# Substitutions in an antibody Fv against a helix-hairpin-helix protein

The target is a helix-hairpin-helix domain-containing protein from Gammaproteobacteria.

Target sequence: MTLSLGALAATVNINAADAETLSKELKGIGPVKAAAIVEYRKHHGAFSSPDQLTQVEGIGVKLLELNRARIVVREQE

Starting Fv, with each chain numbered sequentially: VH: EVQLVESGGGLVQPGGSLRLSCAASGFTLEDSIIHWVRQAPGKGLEWVGLILPRYGRPIYDPKFQDRATISADNSKNTAYLQMNSLRAEDTAVYYCARDSYLDIYYWGQGTLVTVSS VL: DIQMTQSPSSLSASVGDRVTITCRASRDIDDDLNWYQQKPGKAPKVLIYYADKLAEGVPSRFSGSGSGTDYTLTISSLQPEDFATYYCLQDFNNDDTFGQGTKVEIK

The predicted pose of the binder on its target:
């Protein structure tokens, strides 16, 4: 499926979503990279900003910027 | 009918500058990533950098960071590469290319920049 | 900084031959590797993306394989129009890198 960045308004919380949801909602992030996101936050703590996503292996600034509008990091108490 | 057309190449003296244009048609520039890639005569492909036109955010290979500026004008559906302090080794065909994230799959025809006195 | 070592730098082959070109990355790039074909005087075009996925309109004689650090482009039966230079591109992080290229000469 090809989607323009302007057509996607839905957001995903990268501190809460499971790997299946991450891979479904984030462009260019398949099961391997989605699992890496979950593993990263498990070992390093919650992401404090979307920019920290580039610390995850296989996710660089290109992937971050393509998905930035889809990403939130807020946690619910 | 996706097309990318580079322009602005030509002969430049060492120490000079050049501004290349990448005019896009058949798609909205803001919905893509645009790369600049160059190829010196008889040599391989060399990535210069990219821009995310929606955010006006360029990313460069470190070799070019201090001399290159990549920008976009979304109202003209056009991306740009400015290069300063040109040297003979900057002689190359310069391509722009559209990236749908997983691969670079639409390339322009390229524009030749020759740096010579 | 991920280095890509492409081999061979050139080869000669006959129409109908099976041709194999390899790229080795300096680290595991998790299948984030593309293959491009460039004919003289033309812009490159994509053949294979994500290591083994055939781009639309590309003949099925082209295939990609490999994982981790080692990747291969195969042309199962070389045709006259396959005379070109082939490049791999890694797209793992925020620093894209092309291999040096492999020039395929027909006879």
């Amino acid at each position: 499926m090809t989607l323009s960045l302007g057509a996607l308004a839905a957001t995903v919380n990268i501190n809460a979503a499971d790997a299946e949801t991450l891979s479904k909602e984030l462009k260019g992030i398949g099961p391997v990279k989605a699992a890496a996101i979950v593993e990263y936050r498990k070992h390093h703590g919650a992401f404090s900003s979307p920019d920290q996503l580039t610390q995850v292996e296989g996710i660089g600034v290109k992937l971050l910027e393509l998905n930035r509008a889809r990403i939130v990091v807020r946690e619910q108490e | 009918e996706v097309q990318l057309v580079e322009s602005g190449g030509g002969l430049v003296q060492p120490g000079g500058s050049l501004r290349l244009s990448c005019a896009a048609s058949g798609f909205t520039l803001e919905d893509s990533i645009i790369h600049w890639v160059r190829q010196a005569p008889g040599k391989g492909l060399e990535w210069v950098g990219l821009i995310l036109p929606r955010y006006g955010r360029p990313i460069y290979d470190p070799k070019f960071q201090d001399r290159a500026t990549i920008s976009a004008d979304n109202s003209k559906n056009t991306a740009y590469l400015q290069m300063n302090s040109l040297r003979a080794e900057d002689t190359a065909v310069y391509y722009c290319a559209r990236d749908s994230y997983l691969d670079i799959y639409y390339w322009g025809q390229g524009t030749l920049v020759t740096v010579s006195s | 900084d991920i280095q890509m070592t492409q081999s061979p730098s050139s080869l000669s082959a006959s129409v109908g031959d099976r041709v194999t070109i390899t790229c080795r990355a300096s680290r595991d790039i998790d299948d984030d590797l593309n293959w491009y074909q460039q004919k003289p005087g033309k812009a490159p075009k994509v053949l294979i993306y994500y290591a083994d996925k055939l781009a639309e309109g590309v003949p099925s004689r082209f295939s990609g394989s490999g994982s981790g650090t080692d990747y291969t482009l195969t042309i199962s039966s070389l045709q006259p129009e396959d005379f070109a230079t082939y490049y791999c591109l890694q797209d793992f992080n925020n620093d894209d890198t092309f291999g040096q290229g492999t020039k395929v000469e027909i006879k």

Every structure and outcome here is a computed prediction, not a measurement.

## Light-chain D32K, F92W and N93D

What comes of reversing a charge in CDR-L1 while adding bulk and an acid to CDR-L3? The starting design has no reliable placement on the target, so its contacts are unknown. Computed binding goes down, and the start remains the incumbent, or best design so far. The variant cannot be placed reliably either.

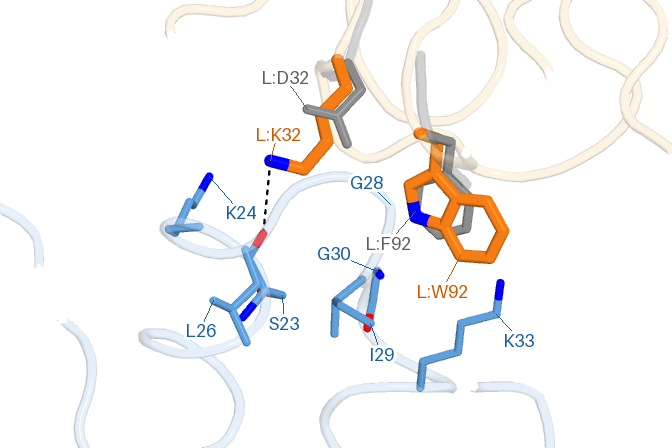
Light-chain F92W and D32K near target G28, I29 and K33, with the earlier binder overlaid on the new pose; old side chains are gray, new ones orange and target residues blue. These views use one predicted model apiece and draw its polar contacts as dashes; the text counts only contacts that most of the models share.

## Heavy-chain R54V

Does it matter if this CDR-H2 arginine becomes a small, neutral valine? Computed binding holds about level, and the substitution is not kept. The pose is still uncertain.

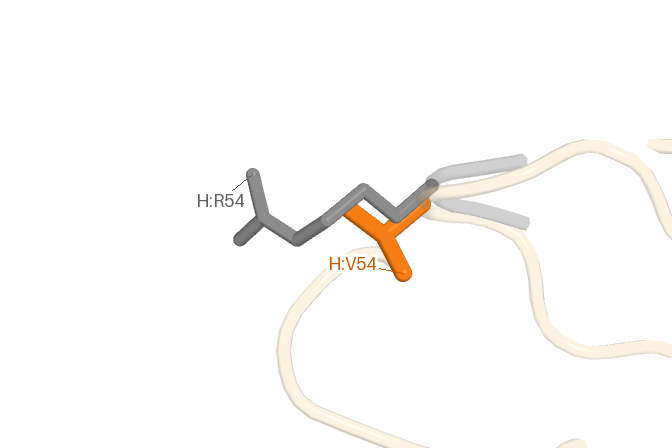
Heavy-chain R54V, with the earlier binder overlaid on the new pose and no target residue close enough to draw.

## Heavy-chain R54T and D99E, light-chain D30W

What about threonine there, with a longer acid in CDR-H3 and tryptophan in CDR-L1? Computed binding goes down, so the incumbent stays. No dependable contacts explain the drop.

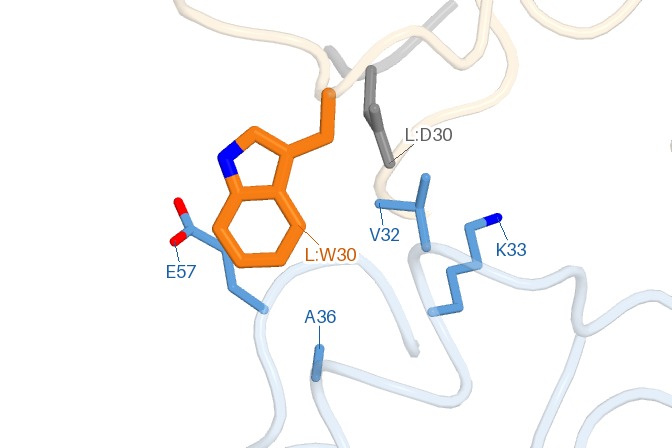
Light-chain D30W with target V32, K33, A36 and E57.

## Heavy-chain R54H and Y55K

How does CDR-H2 respond when its positive charge moves along one position? Computed binding is about unchanged, and the pair is left behind. The model does now show contacts: heavy-chain H54 hydrogen-bonds to target E65, and heavy-chain K55 forms a salt bridge with it. That lysine also lies near target R68, where repulsion may offset the attraction.

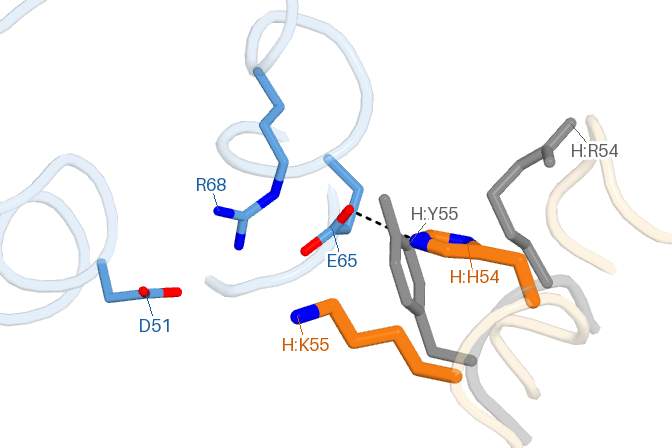
Heavy-chain R54H and Y55K with target D51, E65 and R68, the earlier binder overlaid on the new pose.

## Heavy-chain Y55R and D99L, light-chain D91E

What if CDR-H2 gains an arginine, CDR-H3 trades an acid for leucine, and a CDR-L3 acid lengthens? Together they send computed binding down and are discarded. The pose is too uncertain to say why.

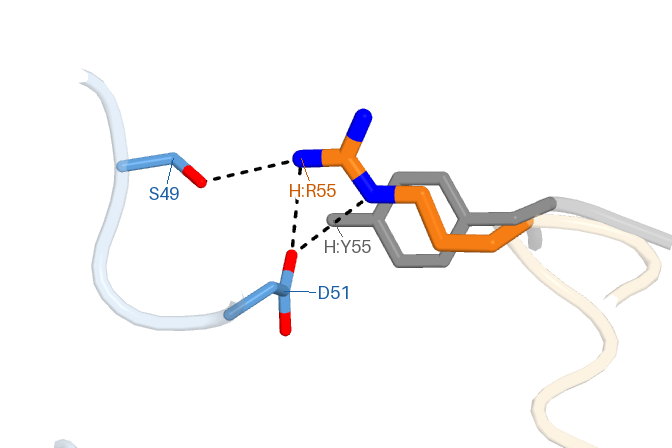
Heavy-chain Y55R with target S49 and D51, the earlier binder overlaid on the new pose.

## Heavy-chain L52K and R54W

Do lysine and tryptophan suit CDR-H2? Computed binding goes down, with no trustworthy interface to interpret, and the incumbent stands.

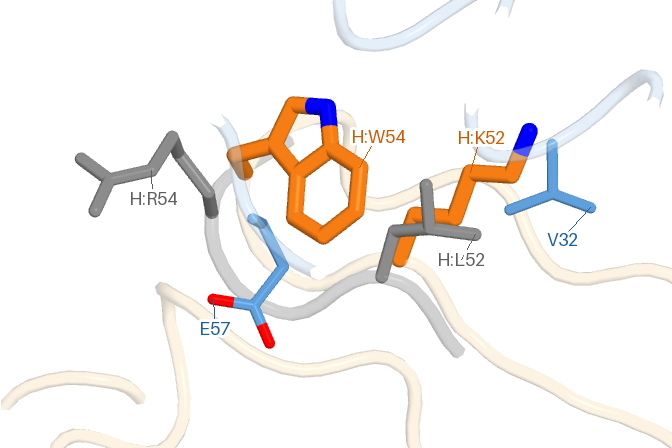
Heavy-chain L52K and R54W with target V32 and E57, the earlier binder overlaid on the new pose.

## Light-chain R27P

What does a backbone-restricting proline do in place of this CDR-L1 arginine? Computed binding hardly moves, and the pose stays unresolved. Arginine is retained.

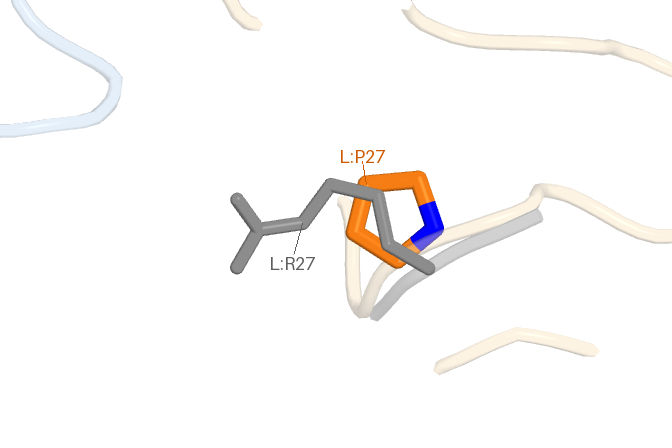
Light-chain R27P, with the earlier binder overlaid on the new pose and no target residue within drawing range.

## Heavy-chain R54K and light-chain F92W

How do two conservative substitutions fare, one still positive and the other still aromatic? They leave computed binding about where it was and the placement unsettled. Neither is carried forward.

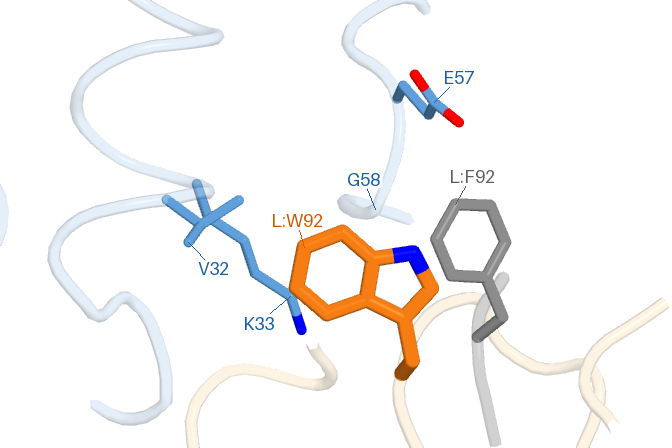
Light-chain F92W with target V32, K33, E57 and G58.

## Heavy-chain R54Q and light-chain F92I

What if the same positions take a neutral amide and a branched aliphatic side chain? Computed binding goes down, and the incumbent stays. The charge or the ring may matter, but there are no reliable contacts to decide between them.

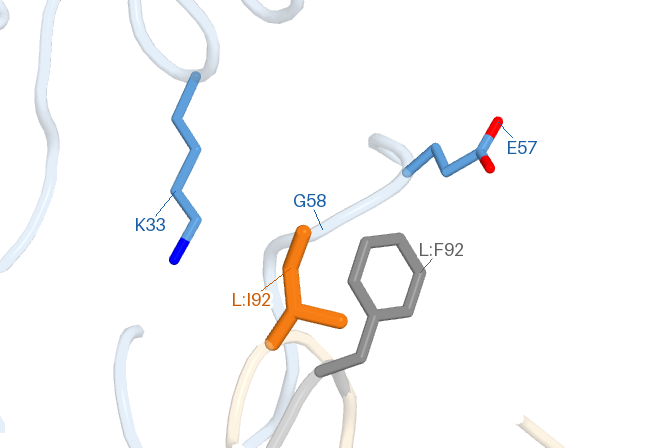
Light-chain F92I with target K33, E57 and G58.

## Heavy-chain L52V, S100Q and Y101I

Does trimming a CDR-H2 leucine while reshaping two CDR-H3 side chains make a difference? Computed binding is roughly the same, still without a convincing pose. All three are set aside.

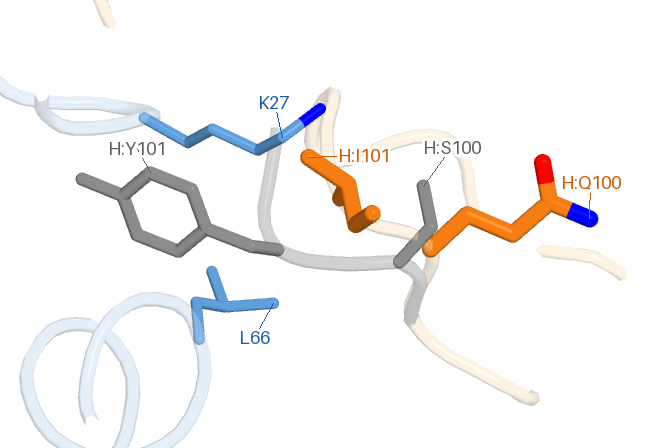
Heavy-chain S100Q and Y101I with target K27 and L66, the earlier binder overlaid on the new pose.

## Heavy-chain Y55D, light-chain D30Y and D91W

What happens when a heavy-chain aromatic becomes an acid and two light-chain acids become aromatics? None of the old residues has a known partner. Computed binding goes up sharply, and this variant becomes the incumbent.

Light-chain Y30 rests against target V32, and light-chain W91 against target L63, while heavy-chain D55 makes no consistent contact. Covering nonpolar side chains with rings avoids the cost of stripping water from an aspartate, which plausibly explains the gain. The three arrive together, however, so none can claim the credit.

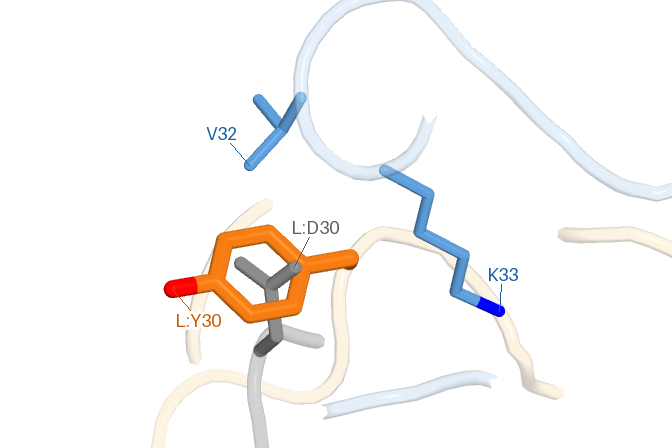
Light-chain D30Y with target V32 and K33.

## Light-chain N93G

In the incumbent, this CDR-L3 asparagine lies against target G58 and hydrogen-bonds to its backbone. What follows from removing the side chain? Computed binding goes up, and the glycine is carried forward.

Light-chain G93 makes a backbone-to-backbone hydrogen bond with target G58, although light-chain N94 stops packing against target G60. Glycine's small size and flexibility probably help the two loops meet main chain to main chain.

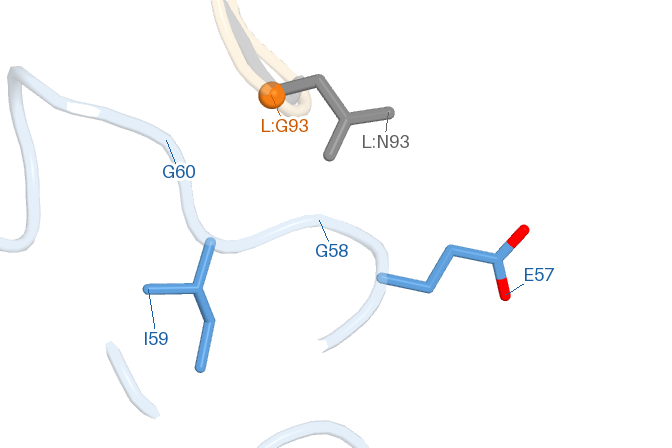
Light-chain N93G with target E57, G58, I59 and G60.

## Light-chain Y50K and N94H

Light-chain Y50, in CDR-L2, covers target G28 and hydrogen-bonds to its backbone. Light-chain N94 hydrogen-bonds to the backbone of target V61 and, through its own backbone, to target K62. How do lysine and histidine compare? Computed binding goes down steeply, and both are rejected.

Those hydrogen bonds disappear, and light-chain K50 sits near the likewise positive target K33. Light-chain H94 now touches target G60 and heavy-chain I59 meets target V61, but this packing apparently cannot make up for the lost bonds and added repulsion.

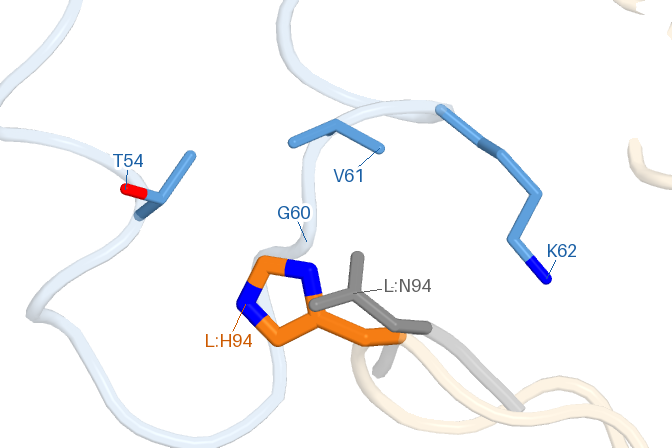
Light-chain N94H with target T54, G60, V61 and K62.

## Heavy-chain D103L and light-chain F92Y

Heavy-chain D103, in CDR-H3, lies against target K62 and forms a salt bridge with it, while light-chain F92 nestles among target K33, E57 and G58. What do a leucine and an added hydroxyl bring? Computed binding goes down a long way, leaving the incumbent in place.

Heavy-chain L103 touches target L63 but cannot form the salt bridge, and light-chain Y92 keeps only target G58. Heavy-chain Y101 and L102 also leave target L66, and light-chain Y50 loses its bond to target G28. Either substitution could be behind this wider loosening.

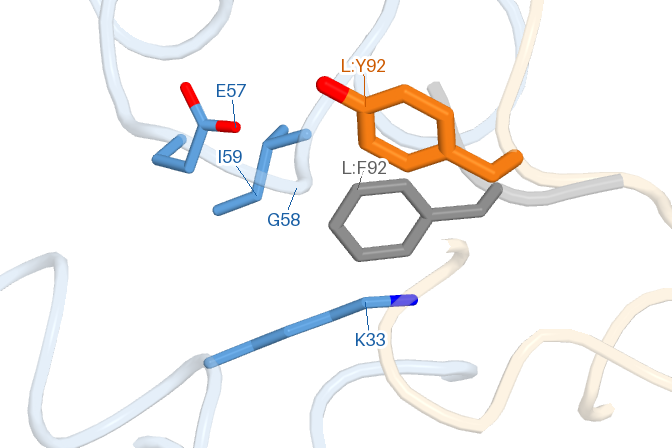
Light-chain F92Y with target K33, E57, G58 and I59.

## Heavy-chain R54T

Heavy-chain R54 has no persistent partner on the target. What does threonine do on its own? Computed binding goes down, so arginine stays.

Threonine finds no regular partner either. Elsewhere, heavy-chain L102 gains contact with target G28 and light-chain F92 loses target K33. Local contacts do not explain the result, which may reflect an indirect shift in the fit.

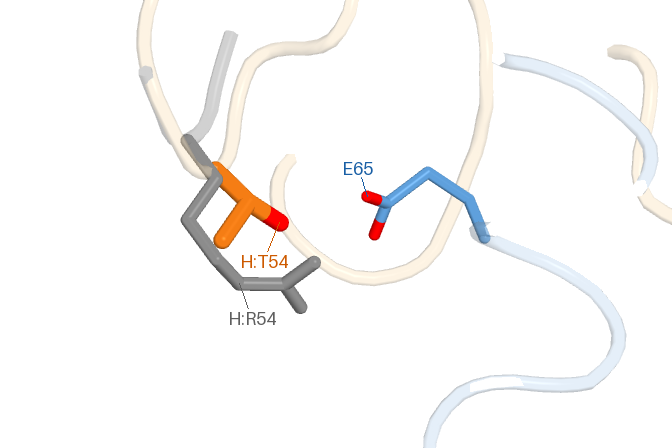
Heavy-chain R54T with target E65.

## Heavy-chain R54W and light-chain F92Y

What if that arginine becomes tryptophan, while tyrosine replaces the phenylalanine touching target K33, E57 and G58? The pair drives computed binding far down and is not kept.

Heavy-chain W54 reaches target R68, but light-chain Y92 again retains only target G58. Light-chain Y30 leaves target V32 for hydrogen bonds with target K33 and E57. Heavy-chain D103 stops packing against target K62, and light-chain N94 loses its bond to target V61. Both F92Y variants fare badly, suggesting that the hydroxyl fits poorly, though it is never tested alone.

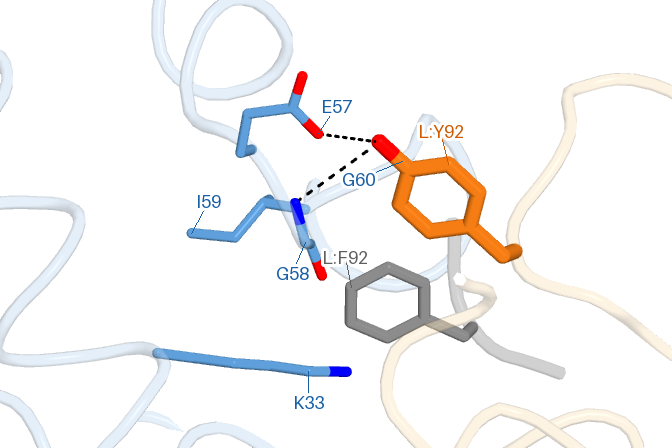
Light-chain F92Y with target K33, E57, G58, I59 and G60.

## Heavy-chain D103N, light-chain R27W and D32N

Each old residue forms a salt bridge: heavy-chain D103 with target K62, light-chain R27 with target E57, and light-chain D32 with target K33. How do neutral replacements perform? Computed binding goes down heavily, and the incumbent is unchanged.

The variant can no longer be placed with confidence. Asparagine preserves aspartate's shape but not its charge, so lost charge pairing is a likely cause, although the bulky tryptophan may contribute.

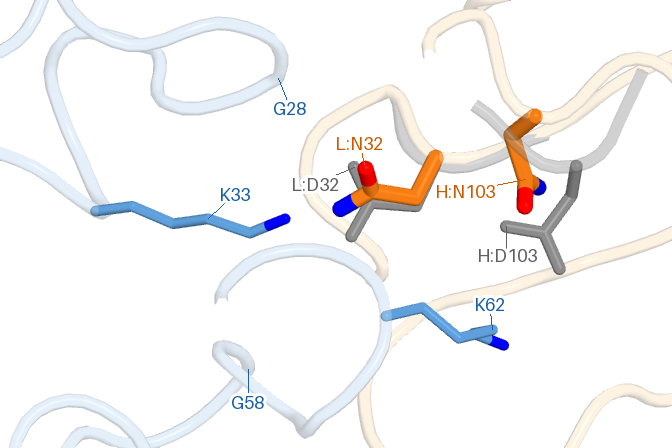
Heavy-chain D103N and light-chain D32N with target G28, K33, G58 and K62, the variant overlaid on the earlier design's pose.

## Heavy-chain D55Y and light-chain Y30V

Heavy-chain D55 has no consistent contact, and light-chain Y30 leans on target V32. What comes of restoring the original heavy-chain tyrosine while shrinking the light-chain one to valine? Computed binding goes up, making this variant the incumbent.

Heavy-chain Y55 packs against target E65 and hydrogen-bonds to both it and target R68. Light-chain V30 still covers target V32, and heavy-chain L102 picks up target G28. Tyrosine's hydroxyl can donate and accept hydrogen bonds, so it may suit this mixed-charge patch better than the lysine, arginine or aspartate tried here. Its effect cannot be separated from the valine's.

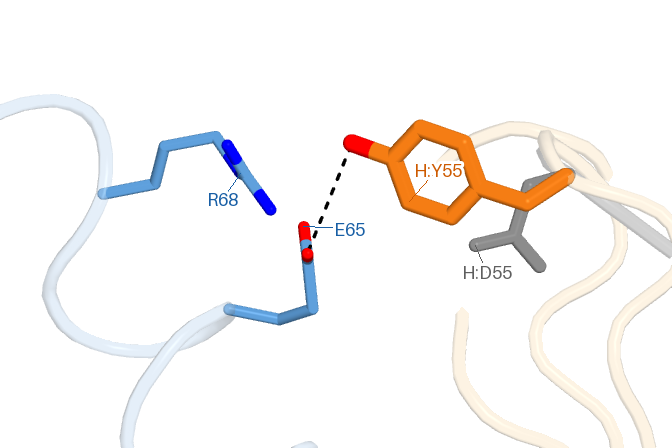
Heavy-chain D55Y with target E65 and R68.

## The resulting design: light-chain D30V, D91W and N93G

That last variant is the best overall, with a confidently modelled interface and computed binding far above the start. With heavy-chain Y55 restored, only the light chain differs from the original.

Final Fv: VH: EVQLVESGGGLVQPGGSLRLSCAASGFTLEDSIIHWVRQAPGKGLEWVGLILPRYGRPIYDPKFQDRATISADNSKNTAYLQMNSLRAEDTAVYYCARDSYLDIYYWGQGTLVTVSS VL: DIQMTQSPSSLSASVGDRVTITCRASRDIVDDLNWYQQKPGKAPKVLIYYADKLAEGVPSRFSGSGSGTDYTLTISSLQPEDFATYYCLQWFGNDDTFGQGTKVEIK

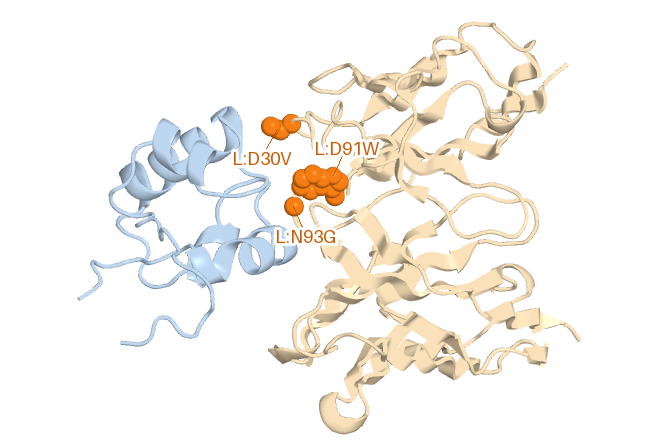
The final complex, with the target pale blue, the binder pale orange and side chains that differ from the start as orange spheres.

## What this target wants from a binder

The predictions favor a close-fitting CDR-L3. Light-chain W91 supplies a large nonpolar surface for target L63, and light-chain F92 sets a plain aromatic ring against target K33, E57 and G58. Light-chain G93 and N94 hydrogen-bond along target G58, V61 and K62, with glycine the only gain traced to a single substitution.

They also favor complementary charges: acids at heavy-chain 103 and light-chain 96 for target K62, an acid at light-chain 32 for target K33, and arginine at light-chain 27 for target E57.

Nonpolar packing surrounds these pairs. Valine at light-chain 30 suffices for target V32. Heavy-chain I33 and L50 meet target K62, heavy-chain L52 and I59 meet target V61, and heavy-chain Y101 and L102 cover target L66. Tyrosines combine packing with hydrogen bonding at light-chain 50, facing target G28, and heavy-chain 55, facing target E65 and R68.

The predictions disfavor neutralizing the salt bridges, placing lysine near target K33, and putting tyrosine at light-chain 92 or histidine at light-chain 94, though each warning comes from combined substitutions. Heavy-chain R54T lowers computed binding by itself, so even a residue without a lasting target contact is not necessarily free to change.